The target is small ribosomal subunit protein uS10.

Target sequence: MAYKDTGKAPVEAEVAIHRIRITLTSRNVKSLEKVCADLIRGAKEKNLKVKGPVRMPTKTLRITTRKTPCGEGSKTWDRFQMRIHKRLIDLHSPSEIVKQITSISIEPGVEVEVTIADA

Starting binder sequence: SDEEVERYVQRLIRLLREAAGGAGKEIPRVEYGSSRVYLRNAMEGFKEVLDRLEEELEEEDAEDRDYRLRRFRRVKREFLDEVEEIKEALQ

Co-folded model of the target and the binder:
């Protein structure tokens, strides 16, 4: 004997939608662009509002070395440079969904920072 | 905070300059991005400079090379220990 009574009182948990900024940096432009593309695709598959990627100015780490000057010694110097590229992606999303998207898109050499832009 | 990151970077730059001095080099200028998102890349770049200086010292044909190399490596070890402490503080 089966009893079928579907008294439906759906309880929806309101999930707060945050304005989330994903900041990505890398020395490797190709890797950076791949991760950005993967993140944007993941966000669109989850029907999130997404903006970006926005190209930010490249920062250069620059270190100049030279022989310690002692008398008329060598004037030889050397310069180490490392260009660090930066992209921003803005999302409107619950934070849990962003964690899912970013964990799938991890690639070595790409640093990812997630910040919540508002409360 | 940016102030905390700046303190970390300045400590690392001091060690970098100390190591360079042991290798007969000075570092008159370091330009870097000071916000948190750049810090790991800065640490990697500093380490690359240390590695280059070590290679140059290893290739020297000098009587005191082995002594200077041991001192260099002690400072490099201090640098690497500081990097690990910074990574732990940032997690």
């Amino acid at each position: 004997m089966a009893y079928k009574d579907t008294g439906k009182a759906p309880v929806e948990a309101e999930v707060a939608i945050h304005r989330i900024r994903i900041t990505l940096t890398s020395r490797n432009v190709k890797s950076l662009e791949k991760v950005c593309a993967d993140l944007i695709r993941g966000a669109k598959e989850k029907n999130l509002k997404v903006k970006g990627p926005v190209r930010m100015p490249t920062k250069t780490l620059r270190i100049t070395t030279r022989k310690t000057p002692c008398g008329e010694g060598s004037k030889t110097w050397d310069r180490f440079q490392m260009r660090i590229h930066k992209r921003l992606i803005d999302l409107h999303s619950p934070s849990e969904i962003v964690k899912q998207i970013t964990s799938i898109s991890i690639e070595p050499g790409v640093e990812v920072e997630v910040t919540i832009a508002d409360a | 905070s940016d102030e905390e990151v700046e303190r970390y970077v300045q400590r690392l730059i001091r060690l970098l300059r100390e190591a360079a001095g042991g290798a007969g080099k000075e570092i008159p200028r370091v330009e870097y991005g000071s916000s948190r998102v750049y810090l790991r890349n800065a640490m990697e770049g500093f380490k690359e400079v240390l590695d280059r200086l070590e290679e140059e010292l290893e290739e020297e044909d000098a009587e005191d090379r082995d002594y200077r190399l041991r001192r260099f490596r002690r400072v490099k070890r201090e640098f690497l220990d500081e990097v690990e402490e910074i990574k732990e503080a940032l997690q």

All structures and effects described here come from structure prediction, not measurement, and real binding may differ.

The first candidate is G45N. The binder's Gly45, in its second helix, lies in light contact with the target's Leu61, Ile63, Phe80 and Met82. Computed binding goes down sharply, and the complex can no longer be modelled with confidence. Glycine probably lets the helix sit close to this hydrophobic patch, leaving little room for a polar side chain.

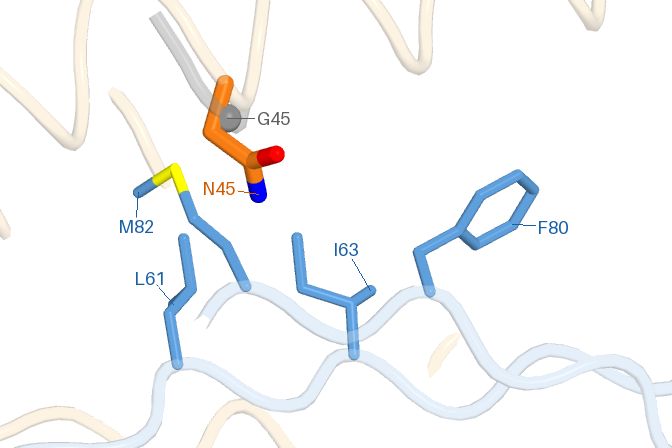
G45N beside the target's Leu61, Ile63, Phe80 and Met82, with the old side chain gray, the new one orange and target residues blue. Only one of the repeated predictions is pictured each time, with dashes for its possible hydrogen bonds; some don't hold up in repeat predictions, and the text doesn't count them.

Next comes G24E/E48W. The binder's loop residue Gly24 hydrogen bonds through its backbone to the target's Thr68, while Glu48, in the second helix, forms a salt bridge with the target's Arg27 and rests against Phe80. The pair is computed to be strongly unfavorable, and no reliable pose emerges. The loop may need glycine's flexibility, or tryptophan may be a poor substitute for the charge pair.

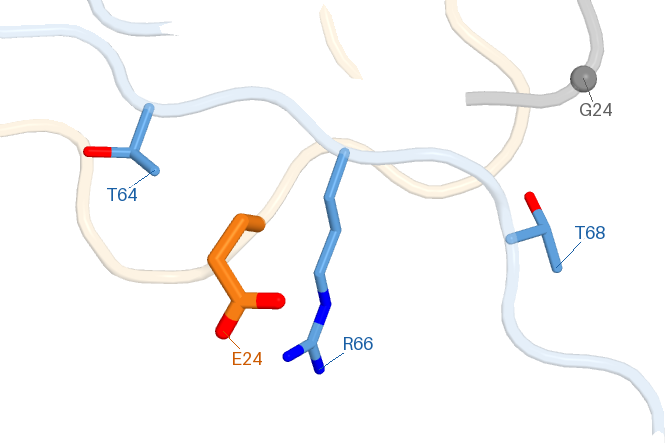
G24E, overlaid on the earlier pose, near the target's Thr64, Arg66 and Thr68.

G33D alters a binder loop residue that has no consistent contact with the target. This candidate is a better predicted binder and becomes the best design so far. Asp33 forms a salt bridge with the target's Lys59, so the gain likely comes from adding a charge pair without giving up a contact.

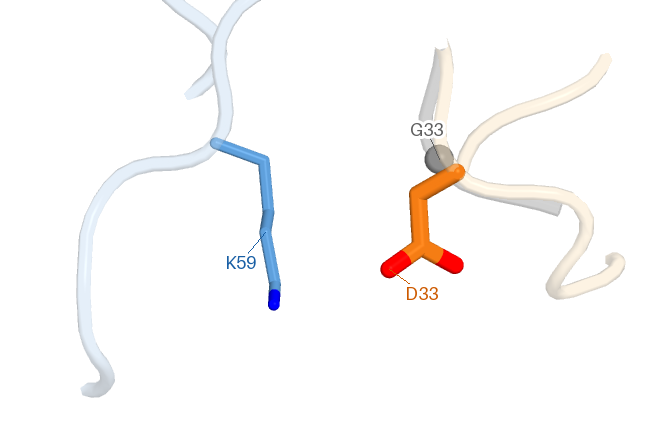
G33D and the target's Lys59.

With Asp33 carried forward, K25Y changes a residue in the binder's strand that lies against the target's Arg66 and Lys67. Computed binding stays about level, and the edit is not kept. Tyr25 still meets Lys67 and hydrogen bonds to the backbone of the target's Lys75, perhaps only making up for the lost contact with Arg66.

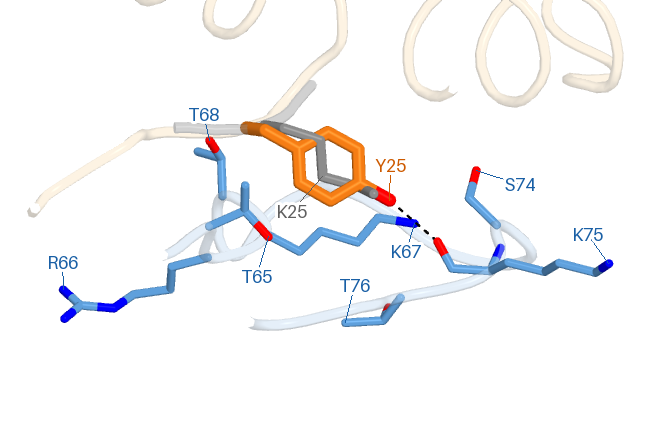
K25Y with the target's Arg66, Lys67 and Lys75.

R36N/Y38D edits the binder's second helix, where Arg36 only grazes the target's Glu113 and Tyr38 nestles against Thr25, Lys59 and Ile84. The result is a far poorer predicted binder with no dependable placement. Losing the aromatic ring is a plausible cause, since aspartate cannot cover the same surface, but the two edits are not separated.

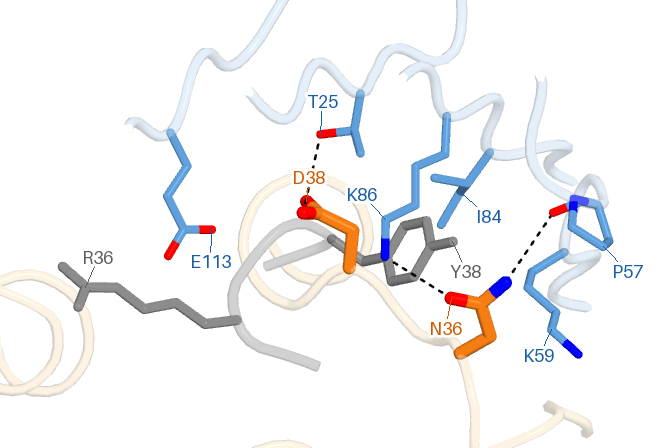
R36N/Y38D among the target's Thr25, Lys59, Ile84 and Glu113.

In F46L, the binder's Phe46, a second-helix residue resting on the target's Ile63, becomes a smaller hydrophobic residue. Computed binding goes down. Leu46 still reaches Ile63, so the contacts alone do not explain the drop; the ring may fill the space between binder and target more completely.

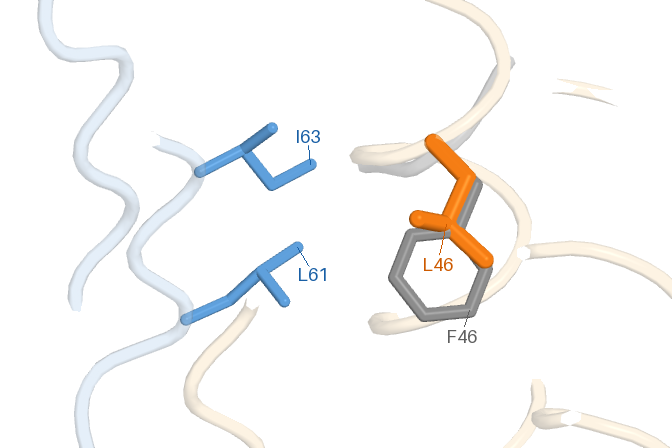
F46L beside the target's Leu61 and Ile63.

G24Q/E26H replaces the binder's Gly24, hydrogen bonded to the target's Thr68, and the strand residue Glu26, which holds the target's Arg66 by both a backbone hydrogen bond and a salt bridge. This is a much poorer predicted binder, and its position on the target is uncertain. Histidine gives up the negative charge that suits Arg66. Both candidates lacking Gly24 also lose the pose, which suggests that glycine matters, though each carries another edit.

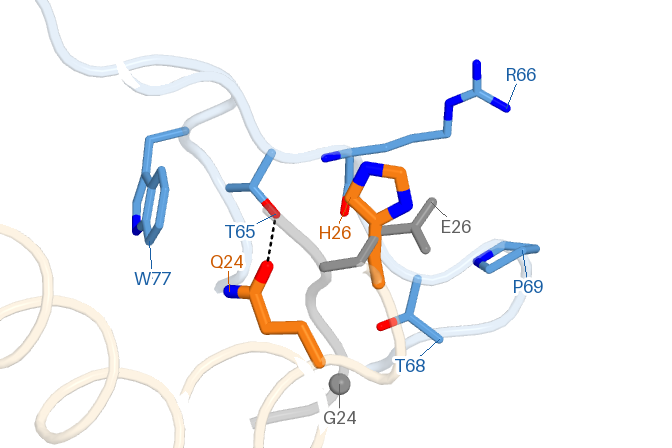
G24Q/E26H near the target's Arg66, Thr68 and Pro69.

R40E reverses the charge of the binder's Arg40, a second-helix residue in a salt bridge with the target's Glu111. The edit is computed to be roughly neutral and is left behind. Glu40 stays against Glu111 despite their like charges, suggesting that this salt bridge contributes little, possibly because water screens it.

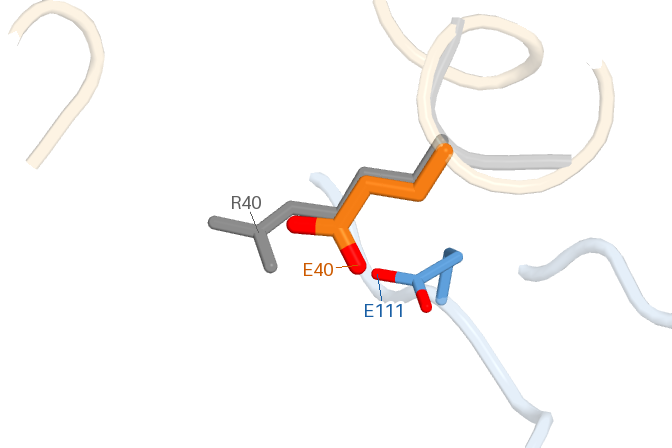
R40E and the target's Glu111.

I27L/F46I exchanges two hydrophobic binder residues: Ile27 in the strand, touching the target's Thr65, and Phe46, touching Ile63. Computed binding falls steeply, with no trustworthy model of the complex. Shape may matter as much as hydrophobicity here. The edits remove a strand-favoring, beta-branched residue from the strand and put one in the helix, where it also replaces the ring.

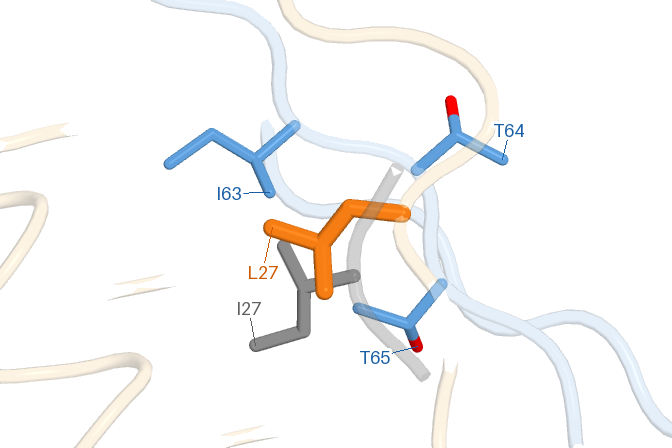
I27L beside the target's Ile63, Thr64 and Thr65.

The candidate P28V/N41Y also edits both strand and helix. The binder's Pro28 sits against the target's Thr64 and Trp77, and Asn41 hydrogen bonds to the target's Thr25 and touches Ile84. Computed binding goes up, making this the best design so far.

Val28 gains a backbone hydrogen bond with Thr64 and extends its packing to the target's Thr65 and Arg66. Unlike proline, valine has a backbone NH to offer a neighboring strand. Tyr41 keeps the bond to Thr25, hydrogen bonds to the backbone of the target's Thr25 and Ser26, and spreads across Arg27, Met82 and Ile84. Meanwhile the binder's Ile27 loses contact with Thr65, and its Val37 with the target's Thr23 and Thr25. Either edit, or both, could account for the gain.

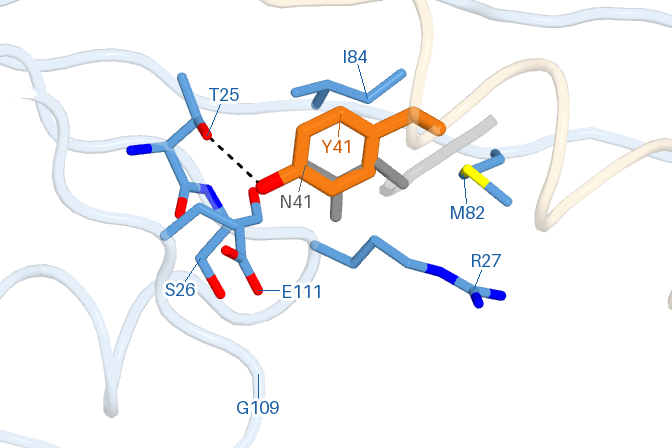
N41Y with the target's Thr25, Ser26, Arg27, Met82 and Ile84.

On the design now carrying Asp33, Val28 and Tyr41, K25Y is tried again. Here the binder's Lys25 only brushes the target's Arg66, Lys67 and Thr68. Computed binding hardly moves, so lysine stays. Tyr25 settles against Lys67, a contact that seems to add little.

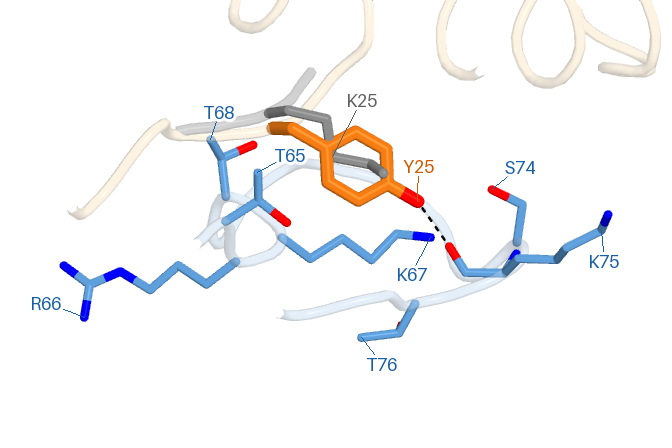
K25Y near the target's Arg66, Lys67 and Thr68.

K25F puts a ring without a hydroxyl at the same lightly engaged position. It is neither a better nor a poorer predicted binder and is not adopted. Phe25 leans on the target's Lys67, while the binder's Glu26 and Ile27 lose their packing with Arg66 and Ile63, respectively. Position 25 appears tolerant, with little to gain from a ring.

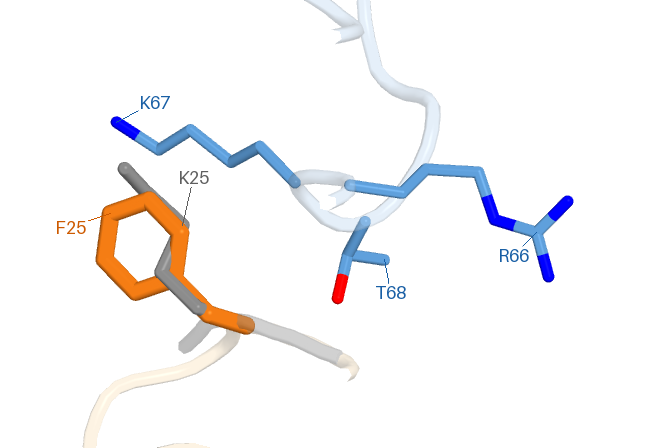
K25F beside the target's Arg66, Lys67 and Thr68.

A42G removes the methyl group of the binder's Ala42, which makes slight contact with the target's Leu61 from the second helix. The edit is computed to be very unfavorable. The binder shifts, and Gly42 has no stable contact. Val28 loses its packing with the target's Thr64 and Trp77, and Tyr41 with Met82. The methyl may act as a spacer that seats the helix, or glycine may make the helix too flexible.

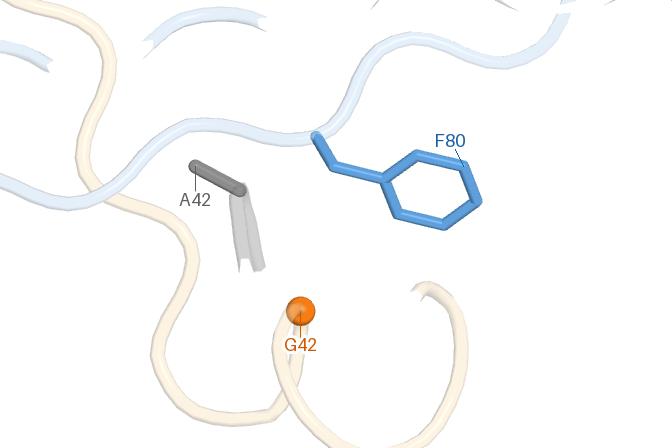
A42G, with the earlier binder overlaid on the new pose, and the target's Phe80.

In R29H/Y41E, the binder's strand residue Arg29 starts with a backbone hydrogen bond to the target's Thr64, and Tyr41 with its network around Thr25, Ser26, Arg27, Met82 and Ile84. Computed binding goes down a long way. His29 preserves the backbone bond, but Glu41 retains only a hydrogen bond to Thr25 and contact with Ile84. The binder's Glu44 also loses its salt bridge with the target's Arg27 and lies near the like-charged Glu111. These changes point toward the loss of tyrosine, though histidine may contribute.

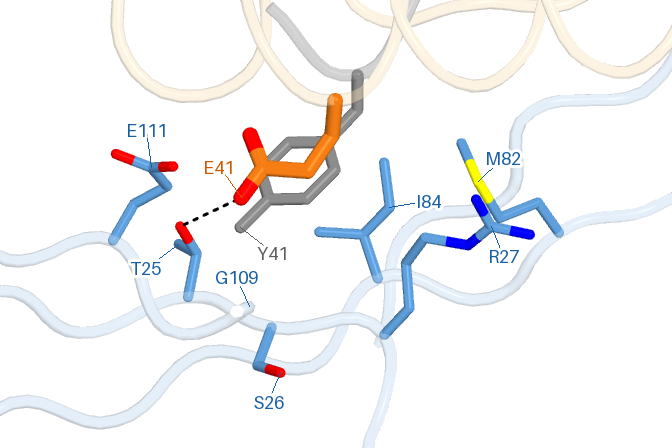
Y41E among the target's Thr25, Ser26, Arg27, Met82, Ile84 and Glu111.

E26I/I27N changes neighbors in the binder's strand: Glu26, paired with the target's Arg66, and Ile27, resting on Ile63. The candidate is a poorer predicted binder. Ile26 keeps the backbone bond to Arg66 and touches Thr68 but cannot form the salt bridge, while Asn27 meets the target's Trp77 instead of Ile63. The binder's Val28 also loses its backbone bond to Thr64. Weaker strand pairing and the missing charge pair probably outweigh the new contacts.

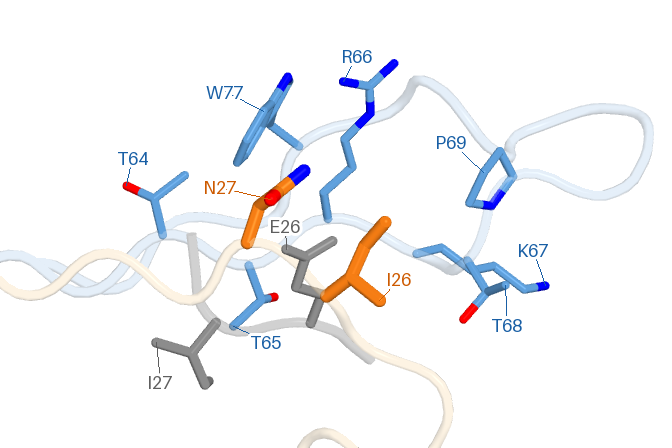
E26I/I27N with the target's Thr64, Arg66, Thr68 and Trp77.

A42D places a charge at the binder's Ala42, which just reaches the target's Leu61. Computed binding drops heavily, and the pose becomes unreliable. Aspartate is likely too large and polar beside the leucine. Together with the glycine result, this suggests a site closely fitted to alanine.

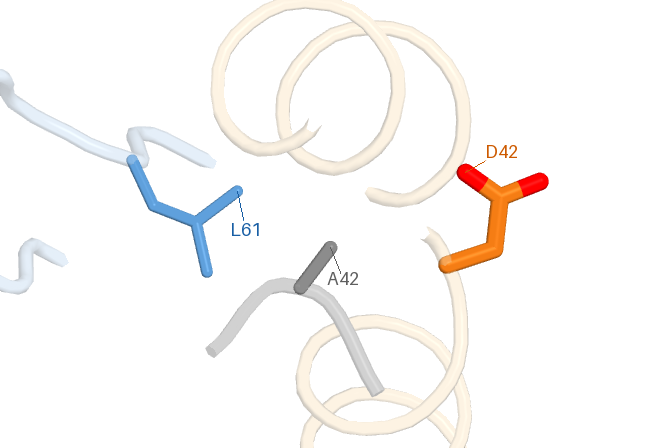
A42D, overlaid on the earlier pose, beside the target's Leu61.

Y41F/R52E removes the hydroxyl from the binder's Tyr41, hydrogen bonded to the target's Thr25 and Ser26. It also reverses the charge of Arg52, which from the same helix forms a salt bridge with the target's Asp78 and lies on Phe80. The combination is computed to be unfavorable. Phe41 keeps much of the packing but none of the hydrogen bonds, and Glu52 loses the salt bridge and hardly reaches Phe80. The binder's Arg40 also parts from the target's Glu111. Lost polar contacts at either edited position could explain the decline.

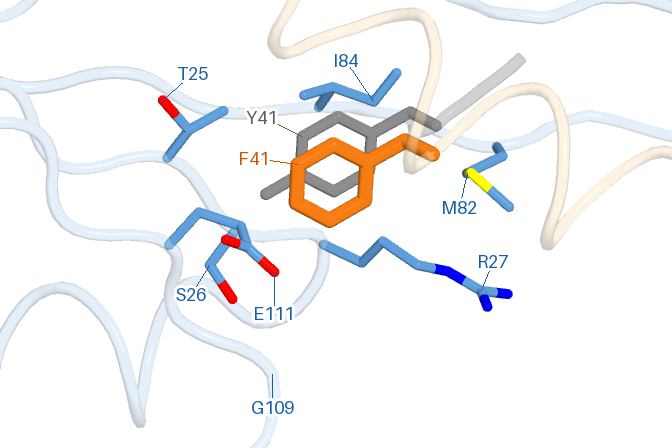
Y41F near the target's Thr25, Ser26, Arg27, Ile84 and Glu111.

Y38E/A42S edits the binder's Tyr38, which covers the target's Lys59 and Ile84, and Ala42, next to Leu61. This candidate is a far poorer predicted binder, without a convincing pose. Both edits make a packing surface more polar, and either could be responsible. As with aspartate earlier, an acid at position 38 brings no apparent rescue despite the nearby lysine.

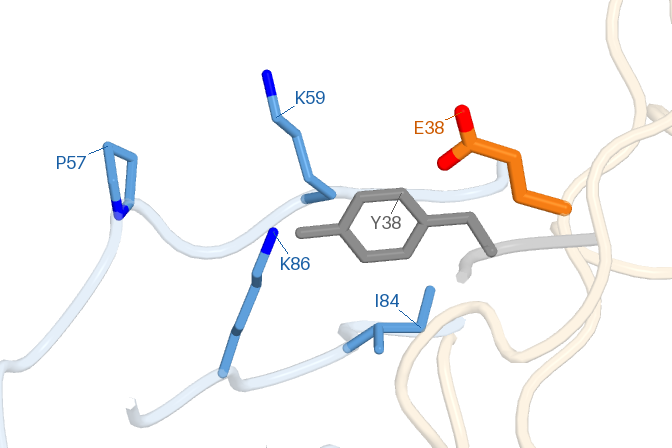
Y38E, overlaid on the earlier pose, near the target's Lys59 and Ile84.

V37I enlarges a residue in the binder's second helix that skims the target's Lys86 and Glu113. Computed binding is essentially unchanged, and valine is retained. Ile37 lies against the target's Thr23 and Thr25, and the binder's Tyr41 gains contact with Glu111, but this extra packing seems to matter little.

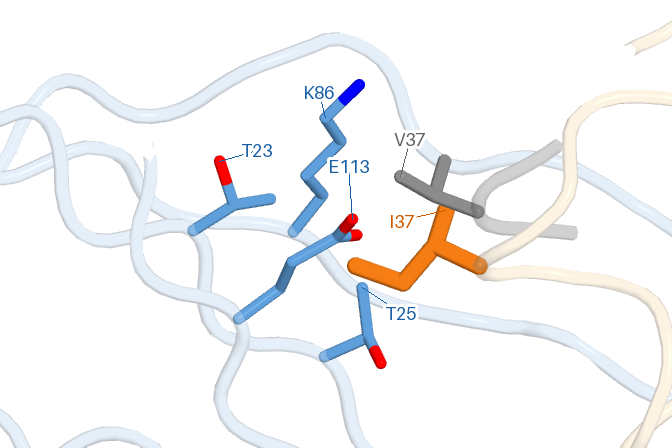
V37I with the target's Thr23, Thr25, Lys86 and Glu113.

The best design overall carries P28V/G33D/N41Y. It is a far better predicted binder than the starting design, and its interface is modelled with confidence.

Final binder sequence: SDEEVERYVQRLIRLLREAAGGAGKEIVRVEYDSSRVYLRYAMEGFKEVLDRLEEELEEEDAEDRDYRLRRFRRVKREFLDEVEEIKEALQ

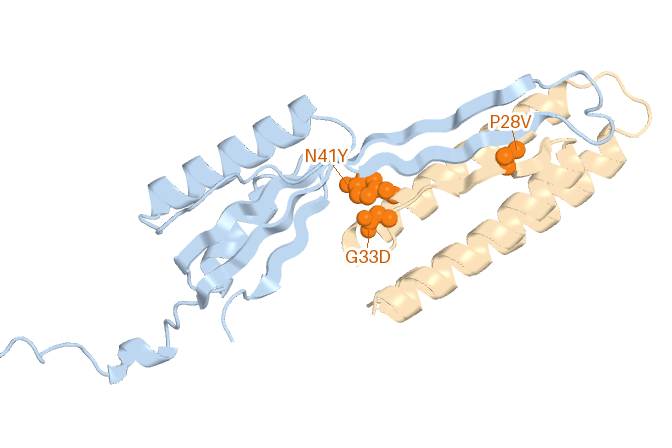
The final complex, with the target pale blue, the binder pale orange and the side chains changed from the start as orange spheres.

The predictions favor a binder that pairs a strand with the target's Arg62 to Arg66 and lays a helix across the adjacent surface. Backbone hydrogen bonds from binder positions 24, 26, 28, 29 and 31 carry the pairing. The favored arrangement has glycine at 24, valine rather than proline at 28, and hydrophobic Ile27 and Val30 against the target's Ile63. Acidic residues at binder positions 26, 31 and 33 meet the target's Arg66, Arg62 and Lys59, with Asp33 the one gain traced to a single edit.

On the binder's helix, the predictions favor tyrosines at 38 and 41, the latter supplying both packing and hydrogen bonds around the target's Thr25 and Ser26. They also favor alanine at 42, glycine at 45 and phenylalanine at 46, near the hydrophobic patch of the target's Leu61, Ile63, Phe80 and Met82. The binder's Glu44 and Glu48 pair with the target's Arg27, and its Arg52 with Asp78, although none is tested alone. Binder positions 25, 37 and 40 tolerate the substitutions tried without predicted benefit. The changes to avoid are larger polar residues at 42 or 45, glycine at 42, a smaller side chain at 46 and, on the evidence of paired edits, replacing Gly24 or trading either tyrosine for an acid.